# Substitutions in a minibinder against a 14 kDa phosphohistidine phosphatase

A histidine at the start of a helix, directly after a phenylalanine, marks the site addressed here on the 14 kDa phosphohistidine phosphatase from Prymnesiophyceae. Nearby lie a lysine and a glutamine-glycine-phenylalanine loop. All structures and effects on binding described below are computational predictions, not measurements.

Target sequence: MSVSPSLFESARAVDIDVGVFKYVLINMSDNRTLRARKLVRGYNGCEFHADVLSLATTRLVDPNITLNCVGGGRINHDAEHKKIHIYGYSQGFGRADHASATELCREAFGADYTLTWSDEGY

Starting minibinder, 75 residues: ESYTKEEIYRILEEYARKGQKLELMRFVEKQADTPGLVLKVEDEGEYHIVRAYSKNPKTGELKPLGPPIRIEKNQ

This is the structural model for those sequences.
């Protein structure tokens, strides 16, 4: 029997809906190994960036994991045309590093997607 | 649901005192467009720092509503 991956290893790097929604960039730290990685989370129906973080947190419960939101914005995910545009900012959490979020999305969605980002907008 | 600028500051301070980071950040975003209020959130190492100001509508001058509010990032 192989050892199941820890939540730190098994968590999806990108978990986003289709459409236009607020997103957060999360720094996930493993308290035992001191390693960290970034996660992209965005869900339809979340009115505020804190709501996105709250929902993502309920899906990432582990006593050895610390989650810290390091910024936010908005994602326009057009799955029909395989396009993702990342932009804007969070009033509370600040502007996420959209270039980093875009690279994570590129890795998750693959080469047939067209990915762009901008520090403008809300 | 309408709060004065002074009430907004007190509510933010109470969320911070209780360690309710998510509630605090949600409230900052909800109140961001309040007339005559300026909310600034800064990243200071292990803390977010929230500064709240009353803005003079004639001069644009900012007057603090109280001391900066600190809340730990890892809560």
């Amino acid at each position: 029997m192989s050892v199941s991956p820890s939540l730190f290893e098994s968590a999806r790097a990108v978990d986003i809906d289709v459409g236009v929604f607020k997103y957060v960039l999360i720094n996930m730290s493993d308290n035992r190994t001191l390693r960290a990685r970034k996660l992209v989370r965005g869900y339809n129906g979340c009115e505020f960036h804190a709501d996105v973080l709250s929902l993502a947190t309920t899906r990432l419960v582990d006593p050895n994991i610390t989650l810290n939101c390091v910024g936010g914005g908005r994602i326009n995910h057009d799955a029909e045309h395989k396009k993702i545009h990342i932009y804007g900012y969070s009033q509370g959490f600040g502007r996420a590093d959209h270039a980093s979020a875009t690279e994570l999305c590129r890795e998750a969605f693959g080469a047939d997607y067209t990915l762009t980002w901008s520090d403008e907008g809300y | 649901e309408s709060y004065t600028k002074e009430e907004i500051y007190r509510i933010l301070e109470e969320y911070a005192r209780k360690g309710q980071k998510l509630e605090l950040m949600r409230f900052v975003e909800k109140q961001a467009d309040t007339p005559g209020l300026v909310l600034k959130v800064e990243d200071e190492g292990e803390y977010h720092i929230v500064r709240a100001y009353s803005k003079n509508p004639k001069t644009g001058e900012l007057k603090p509503l109280g001391p900066p509010i600190r809340i730990e990032k890892n809560q």

The starting binder meets the target mainly through helix 2. Binder L22 rests against target L53 and S54, and binder M25 against target G92 and F93. Binder R26, E29 and K30 gather around target F48, with R26 forming a salt bridge to target D51. Binder E29 pairs with target K22 and hydrogen-bonds to target H49 and Y122. Each variant is compared with the parent sequence, meaning the best design up to that point, and all substitutions are in the binder.

## Helix 2 and the surrounding scaffold

M25L with E29Y, both in helix 2, is predicted to impair binding severely. The variant has no reliable placement on the target. Tyrosine cannot reproduce the glutamate's charge pairing with target K22, and leucine may fit target G92 and F93 less well than flexible methionine, but the two effects are not separated.

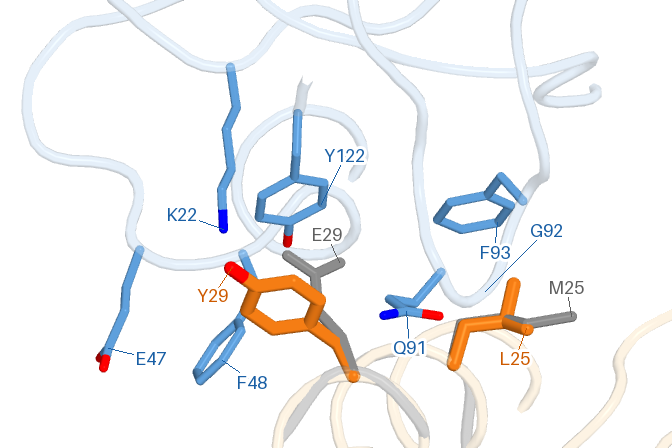
Binder E29Y and M25L overlaid on the parent pose, with old side chains in gray, new ones in orange, and target residues, including K22, F48 and F93, in blue. Only one of the repeated predictions is pictured each time, with dashes for its possible hydrogen bonds; only those that persist from model to model count as bonds in the text.

With K5P, in helix 1, computed binding goes up. Neither lysine nor proline contacts the target persistently, but binder Q75 now lies against target L53 and makes a backbone-to-backbone hydrogen bond with target L67. Proline is often accepted near the start of a helix and may act indirectly through the fold. K5P is carried forward.

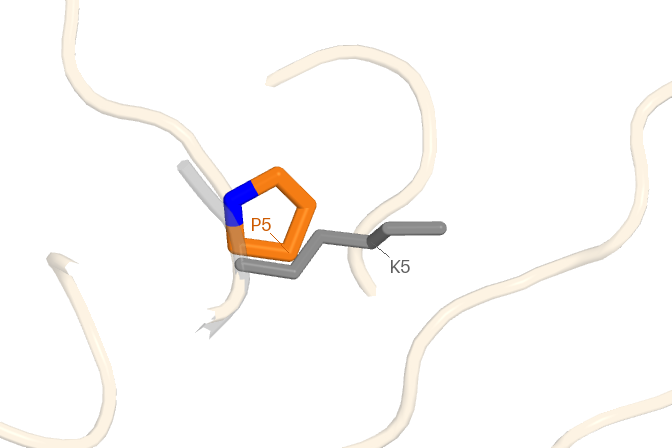
Binder K5P, with no target residue near enough to be drawn.

Combining L39H in strand 1 with H48F in strand 2 sends computed binding sharply down. Binder position 39 has no lasting target contact before or after, and position 48 touches target F93 with either ring. Binder Q75 loses its contacts with target L53 and L67, but the local contacts do not explain so large a drop.

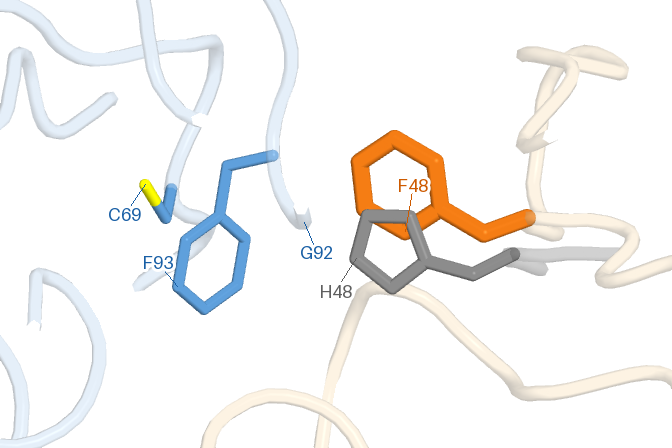
Binder H48F beside target C69, G92 and F93.

The helix 2 pair K21M and L24F is predicted to improve binding. Methionine grazes target L53 and F93, where lysine makes no regular contact, while position 24 stays off the interface. A nonpolar side chain may suit that hydrophobic edge, although F24 could also contribute through the fold. The gain comes despite binder N74 and Q75 releasing target T66, L53 and L67. Both substitutions enter the parent sequence.

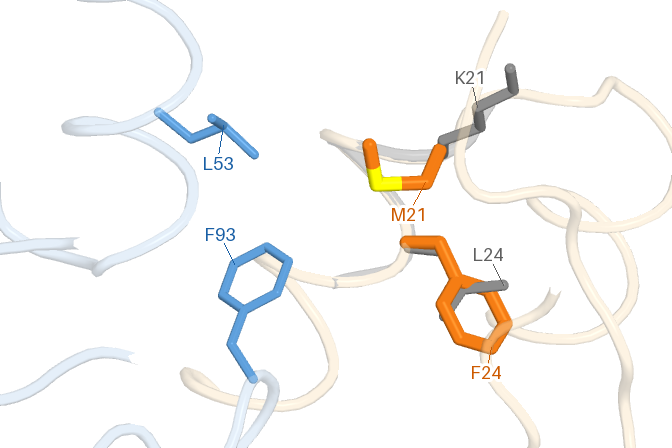
Binder K21M and L24F with target L53 and F93.

S2K leaves computed binding essentially unchanged. Neither serine nor lysine in this N-terminal loop engages the target consistently, and the substitution is not retained.

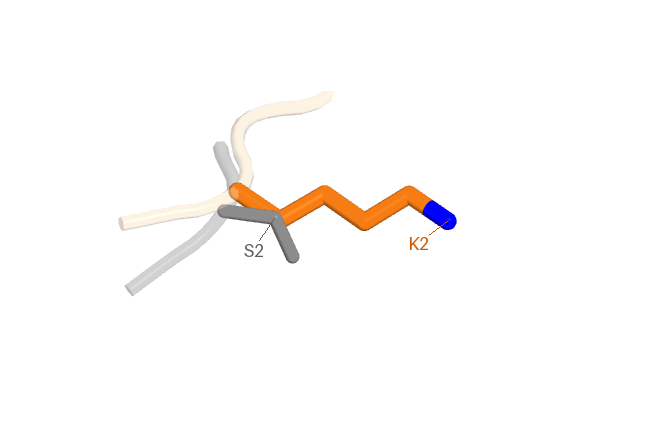
Binder S2K, with no target residue within drawing distance.

## The contact face of helix 2 and the following loop

A32R, in the loop after helix 2, is predicted to impair binding strongly. Alanine sits against target Q91; arginine keeps that contact and adds a hydrogen bond to the Q91 backbone. However, binder E29 no longer packs against target H49, which suggests that the long side chain disturbs its neighbourhood at a cost the new bond does not repay.

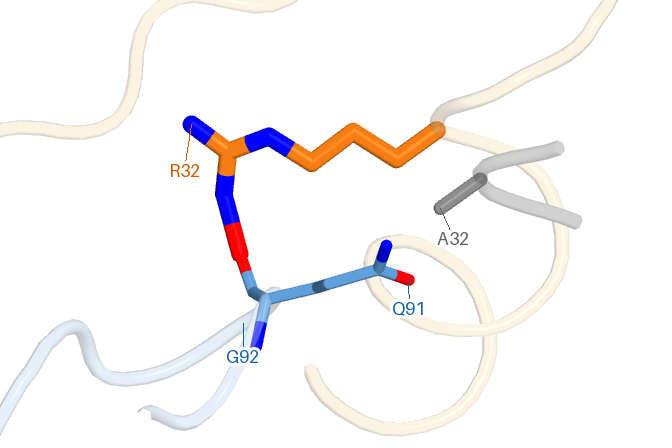
Binder A32R next to target Q91 and G92.

Computed binding falls steeply when M21F is combined with E29W, and no dependable complex emerges. In the parent sequence, M21 only brushes target L53 and F93, whereas E29 pairs with target K22 and bonds to the side chain and backbone of target H49. Replacing that carboxylate with a bulky indole is the likelier cause, though it is not isolated.

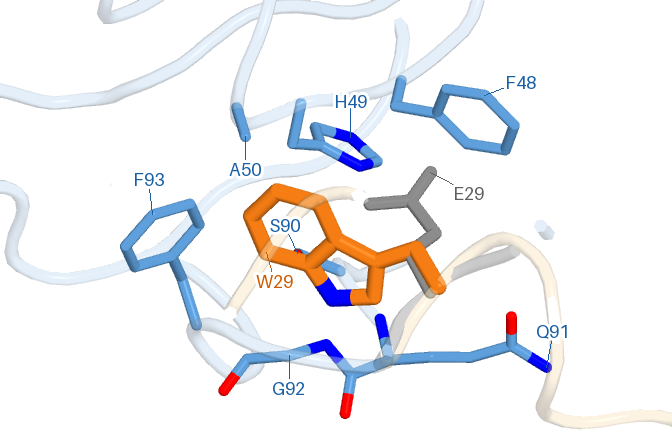
Binder E29W superimposed on the parent pose, among target F48, H49, Q91 and F93.

E29P alone produces a large predicted impairment of binding, leaving the binder's position uncertain. Proline offers nothing in place of the polar interactions with target K22 and H49. It also lacks a backbone NH and may distort helix 2, so the result could reflect both side chain and backbone.

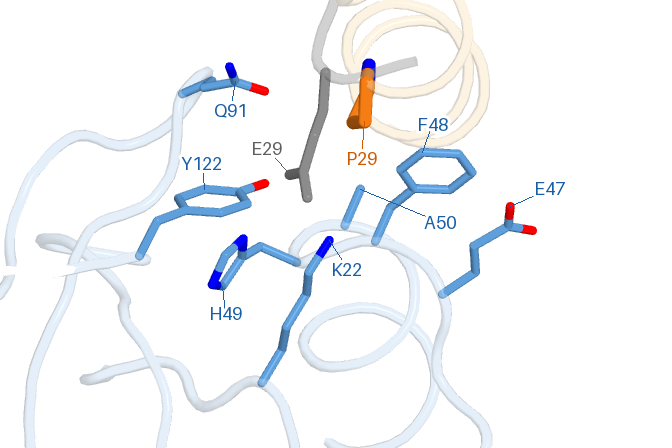
Binder E29P placed on the parent pose, near target K22, F48, H49 and Y122.

For R26M with K30I, computed binding again goes far down. In the parent sequence, R26 forms salt bridges with target E47 and D51 and lies against target F48 and A50, while K30 also touches F48. The variant adopts no well-defined binding mode. Its nonpolar side chains could in principle cover the ring, but would leave the acidic residues without their partner.

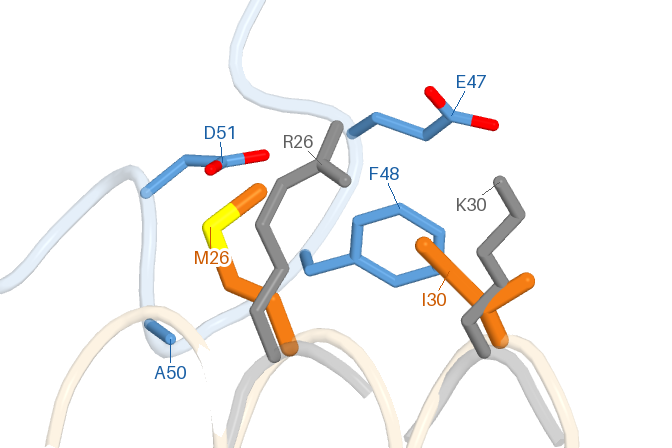
Binder R26M and K30I overlaid on the parent pose, with target E47, F48, A50 and D51.

L22V together with D33Y is predicted to impair binding. Leucine reaches target L53 and S54, whereas the shorter valine meets target A50 instead. In the loop, tyrosine turns a marginal contact with target Q91 into packing and a hydrogen bond. Valine's reduced reach and lower helix propensity may outweigh this, or tyrosine may carry a cost of its own.

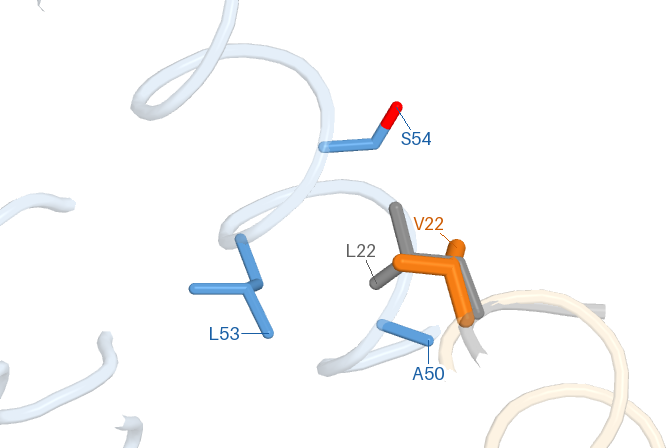
Binder L22V facing target A50, L53 and S54.

A large fall in computed binding accompanies M25I with E29A, and the variant cannot be placed with confidence. Alanine removes the carboxylate that engages target K22 and H49, and β-branched isoleucine alters the surface offered to target G92 and F93. Because alanine is small and favors helices, crowding or helix breaking at position 29 is an unlikely explanation here.

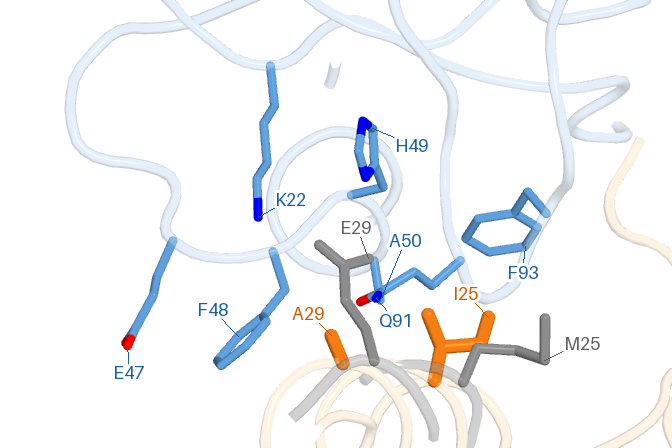
Binder E29A and M25I set onto the parent pose, with target K22, F48, H49 and F93.

The variant carrying L22S and R26N is predicted to bind far more weakly, with no trustworthy bound arrangement. Both replacements are short and polar. They probably give up the packing against target L53 and S54 along with the salt bridges to target E47 and D51.

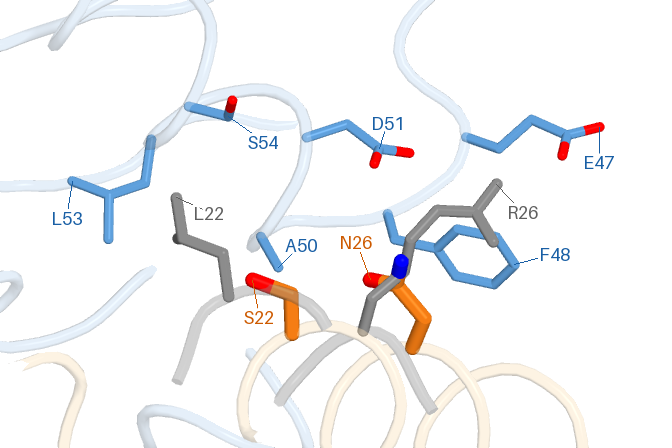
Binder R26N and L22S with target E47, F48, D51, L53 and S54.

E29K paired with A32I drives computed binding far down, and the modelled complex is again unresolved. Lysine would put a positive charge beside target K22, plausibly turning attraction into repulsion. Isoleucine also adds bulk where alanine meets target Q91, so either substitution may contribute.

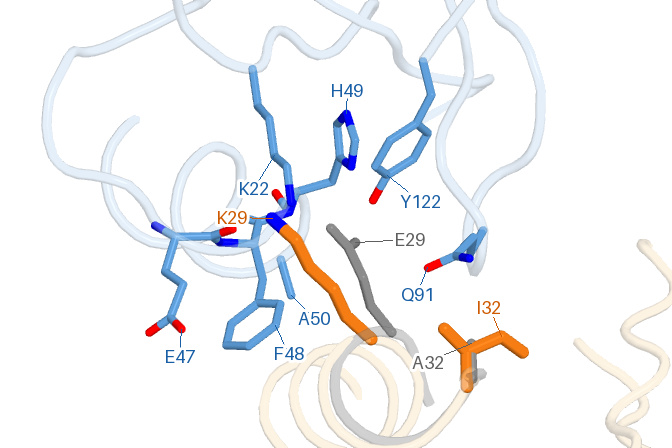
Binder E29K and A32I superimposed on the parent pose, near target K22, H49 and Q91.

## Around target Q91, G92 and F48

L39H with the loop substitution E46N is predicted to improve binding greatly. Leucine 39 has no stable target contact, but histidine now lies against target Q91 and hydrogen-bonds to its side chain and backbone. Position 46, previously clear of the target, just skims target N68. Binder L22, V28 and E29 also gain contacts with target A50, G92 and Q91, respectively.

The contacts point to H39, whose ring can donate and accept hydrogen bonds, although no variant isolates it. The same histidine does not engage the target when paired with H48F in an earlier parent sequence, so its role appears to depend on context. L39H and E46N are both carried forward.

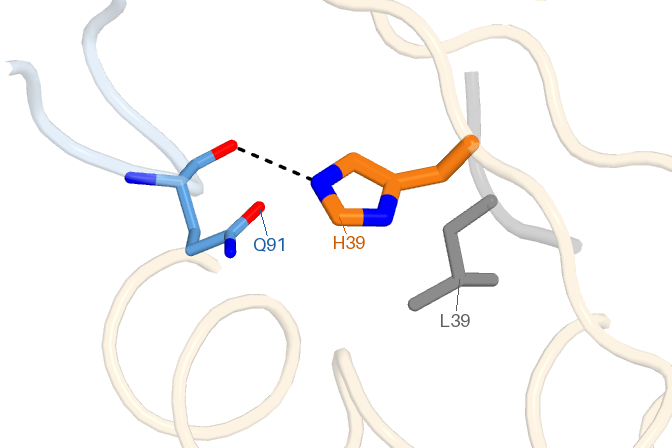
Binder L39H beside target Q91.

V28L with K30L, in helix 2, makes no appreciable difference to computed binding. Position 28 still touches target G92, and position 30 still touches target F48. This suggests that K30 contributes mainly through its aliphatic stem, which leucine can imitate. The parent sequence is kept.

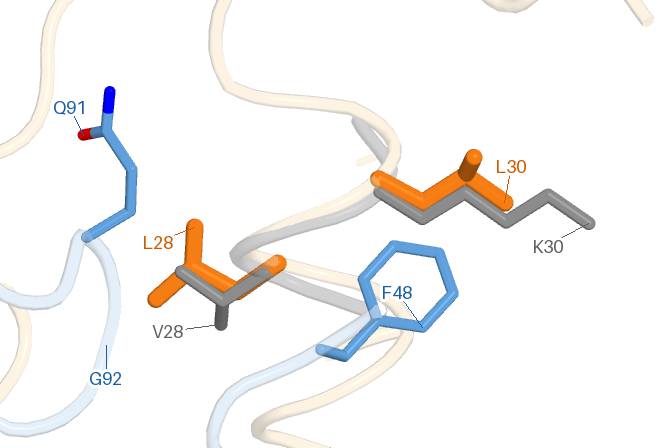
Binder V28L and K30L with target F48, Q91 and G92.

M21Y combined with E29S is predicted to impair binding heavily. Tyrosine keeps the contact that methionine now makes with target F93. Serine, however, touches only target F48, losing the salt bridge to target K22 and the interactions with target H49 and Q91. Binder L22 and V28 withdraw from target A50 and G92, and binder H39 loses its bond to the Q91 backbone. A salt bridge from binder R26 to target E47 and a hydrogen bond from binder K73 to target N68 appear but do not compensate. The pattern suggests that E29 helps seat the wider interface.

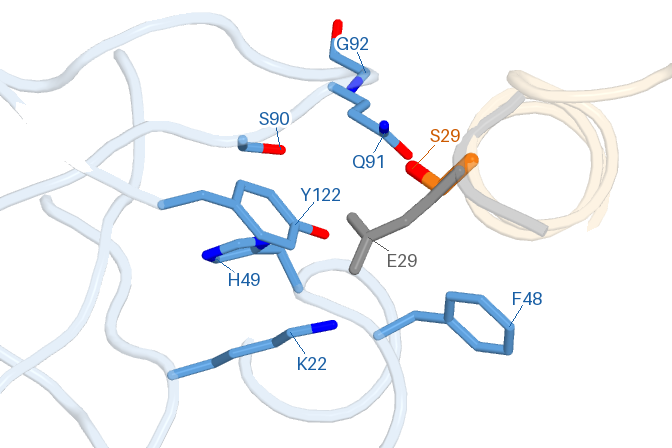
Binder E29S among target K22, F48, H49, Q91 and Y122.

## The assembled interface

The best design overall carries K5P, K21M, L24F, L39H and E46N. Its interface is modelled with confidence, and its predicted binding is far better than that of the starting binder.

Final sequence: ESYTPEEIYRILEEYARKGQMLEFMRFVEKQADTPGLVHKVEDEGNYHIVRAYSKNPKTGELKPLGPPIRIEKNQ

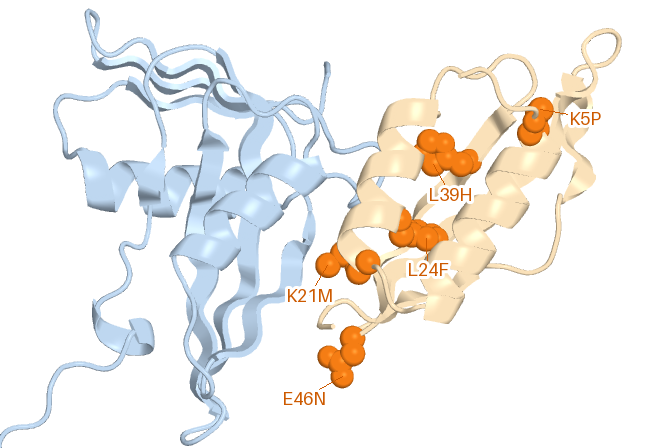
The whole final complex, with the target in pale blue, the binder in pale orange, and side chains that differ from the start as orange spheres.

The predictions favor a binder helix that presents glutamate at position 29 to target K22 and H49, and arginine at position 26 to target F48 and D51. Every variant replacing either has much lower computed binding, although only E29P does so without a second substitution. Around these charges, nonpolar side chains are favored: leucine at binder position 22 against target A50, L53 and S54, and methionines at 21 and 25 against target F93. Binder positions 28 and 30 accept leucine together.

Beside the helix, the predictions favor histidine at binder position 39 to bond with target Q91, in a design that also has N46 and keeps H48 against target F93. Binder position 32 appears best kept small. The changes to avoid are removing or reversing the charges at 26 and 29, placing proline within the contact helix, shortening residue 22 and enlarging residue 32, even when this adds a hydrogen bond.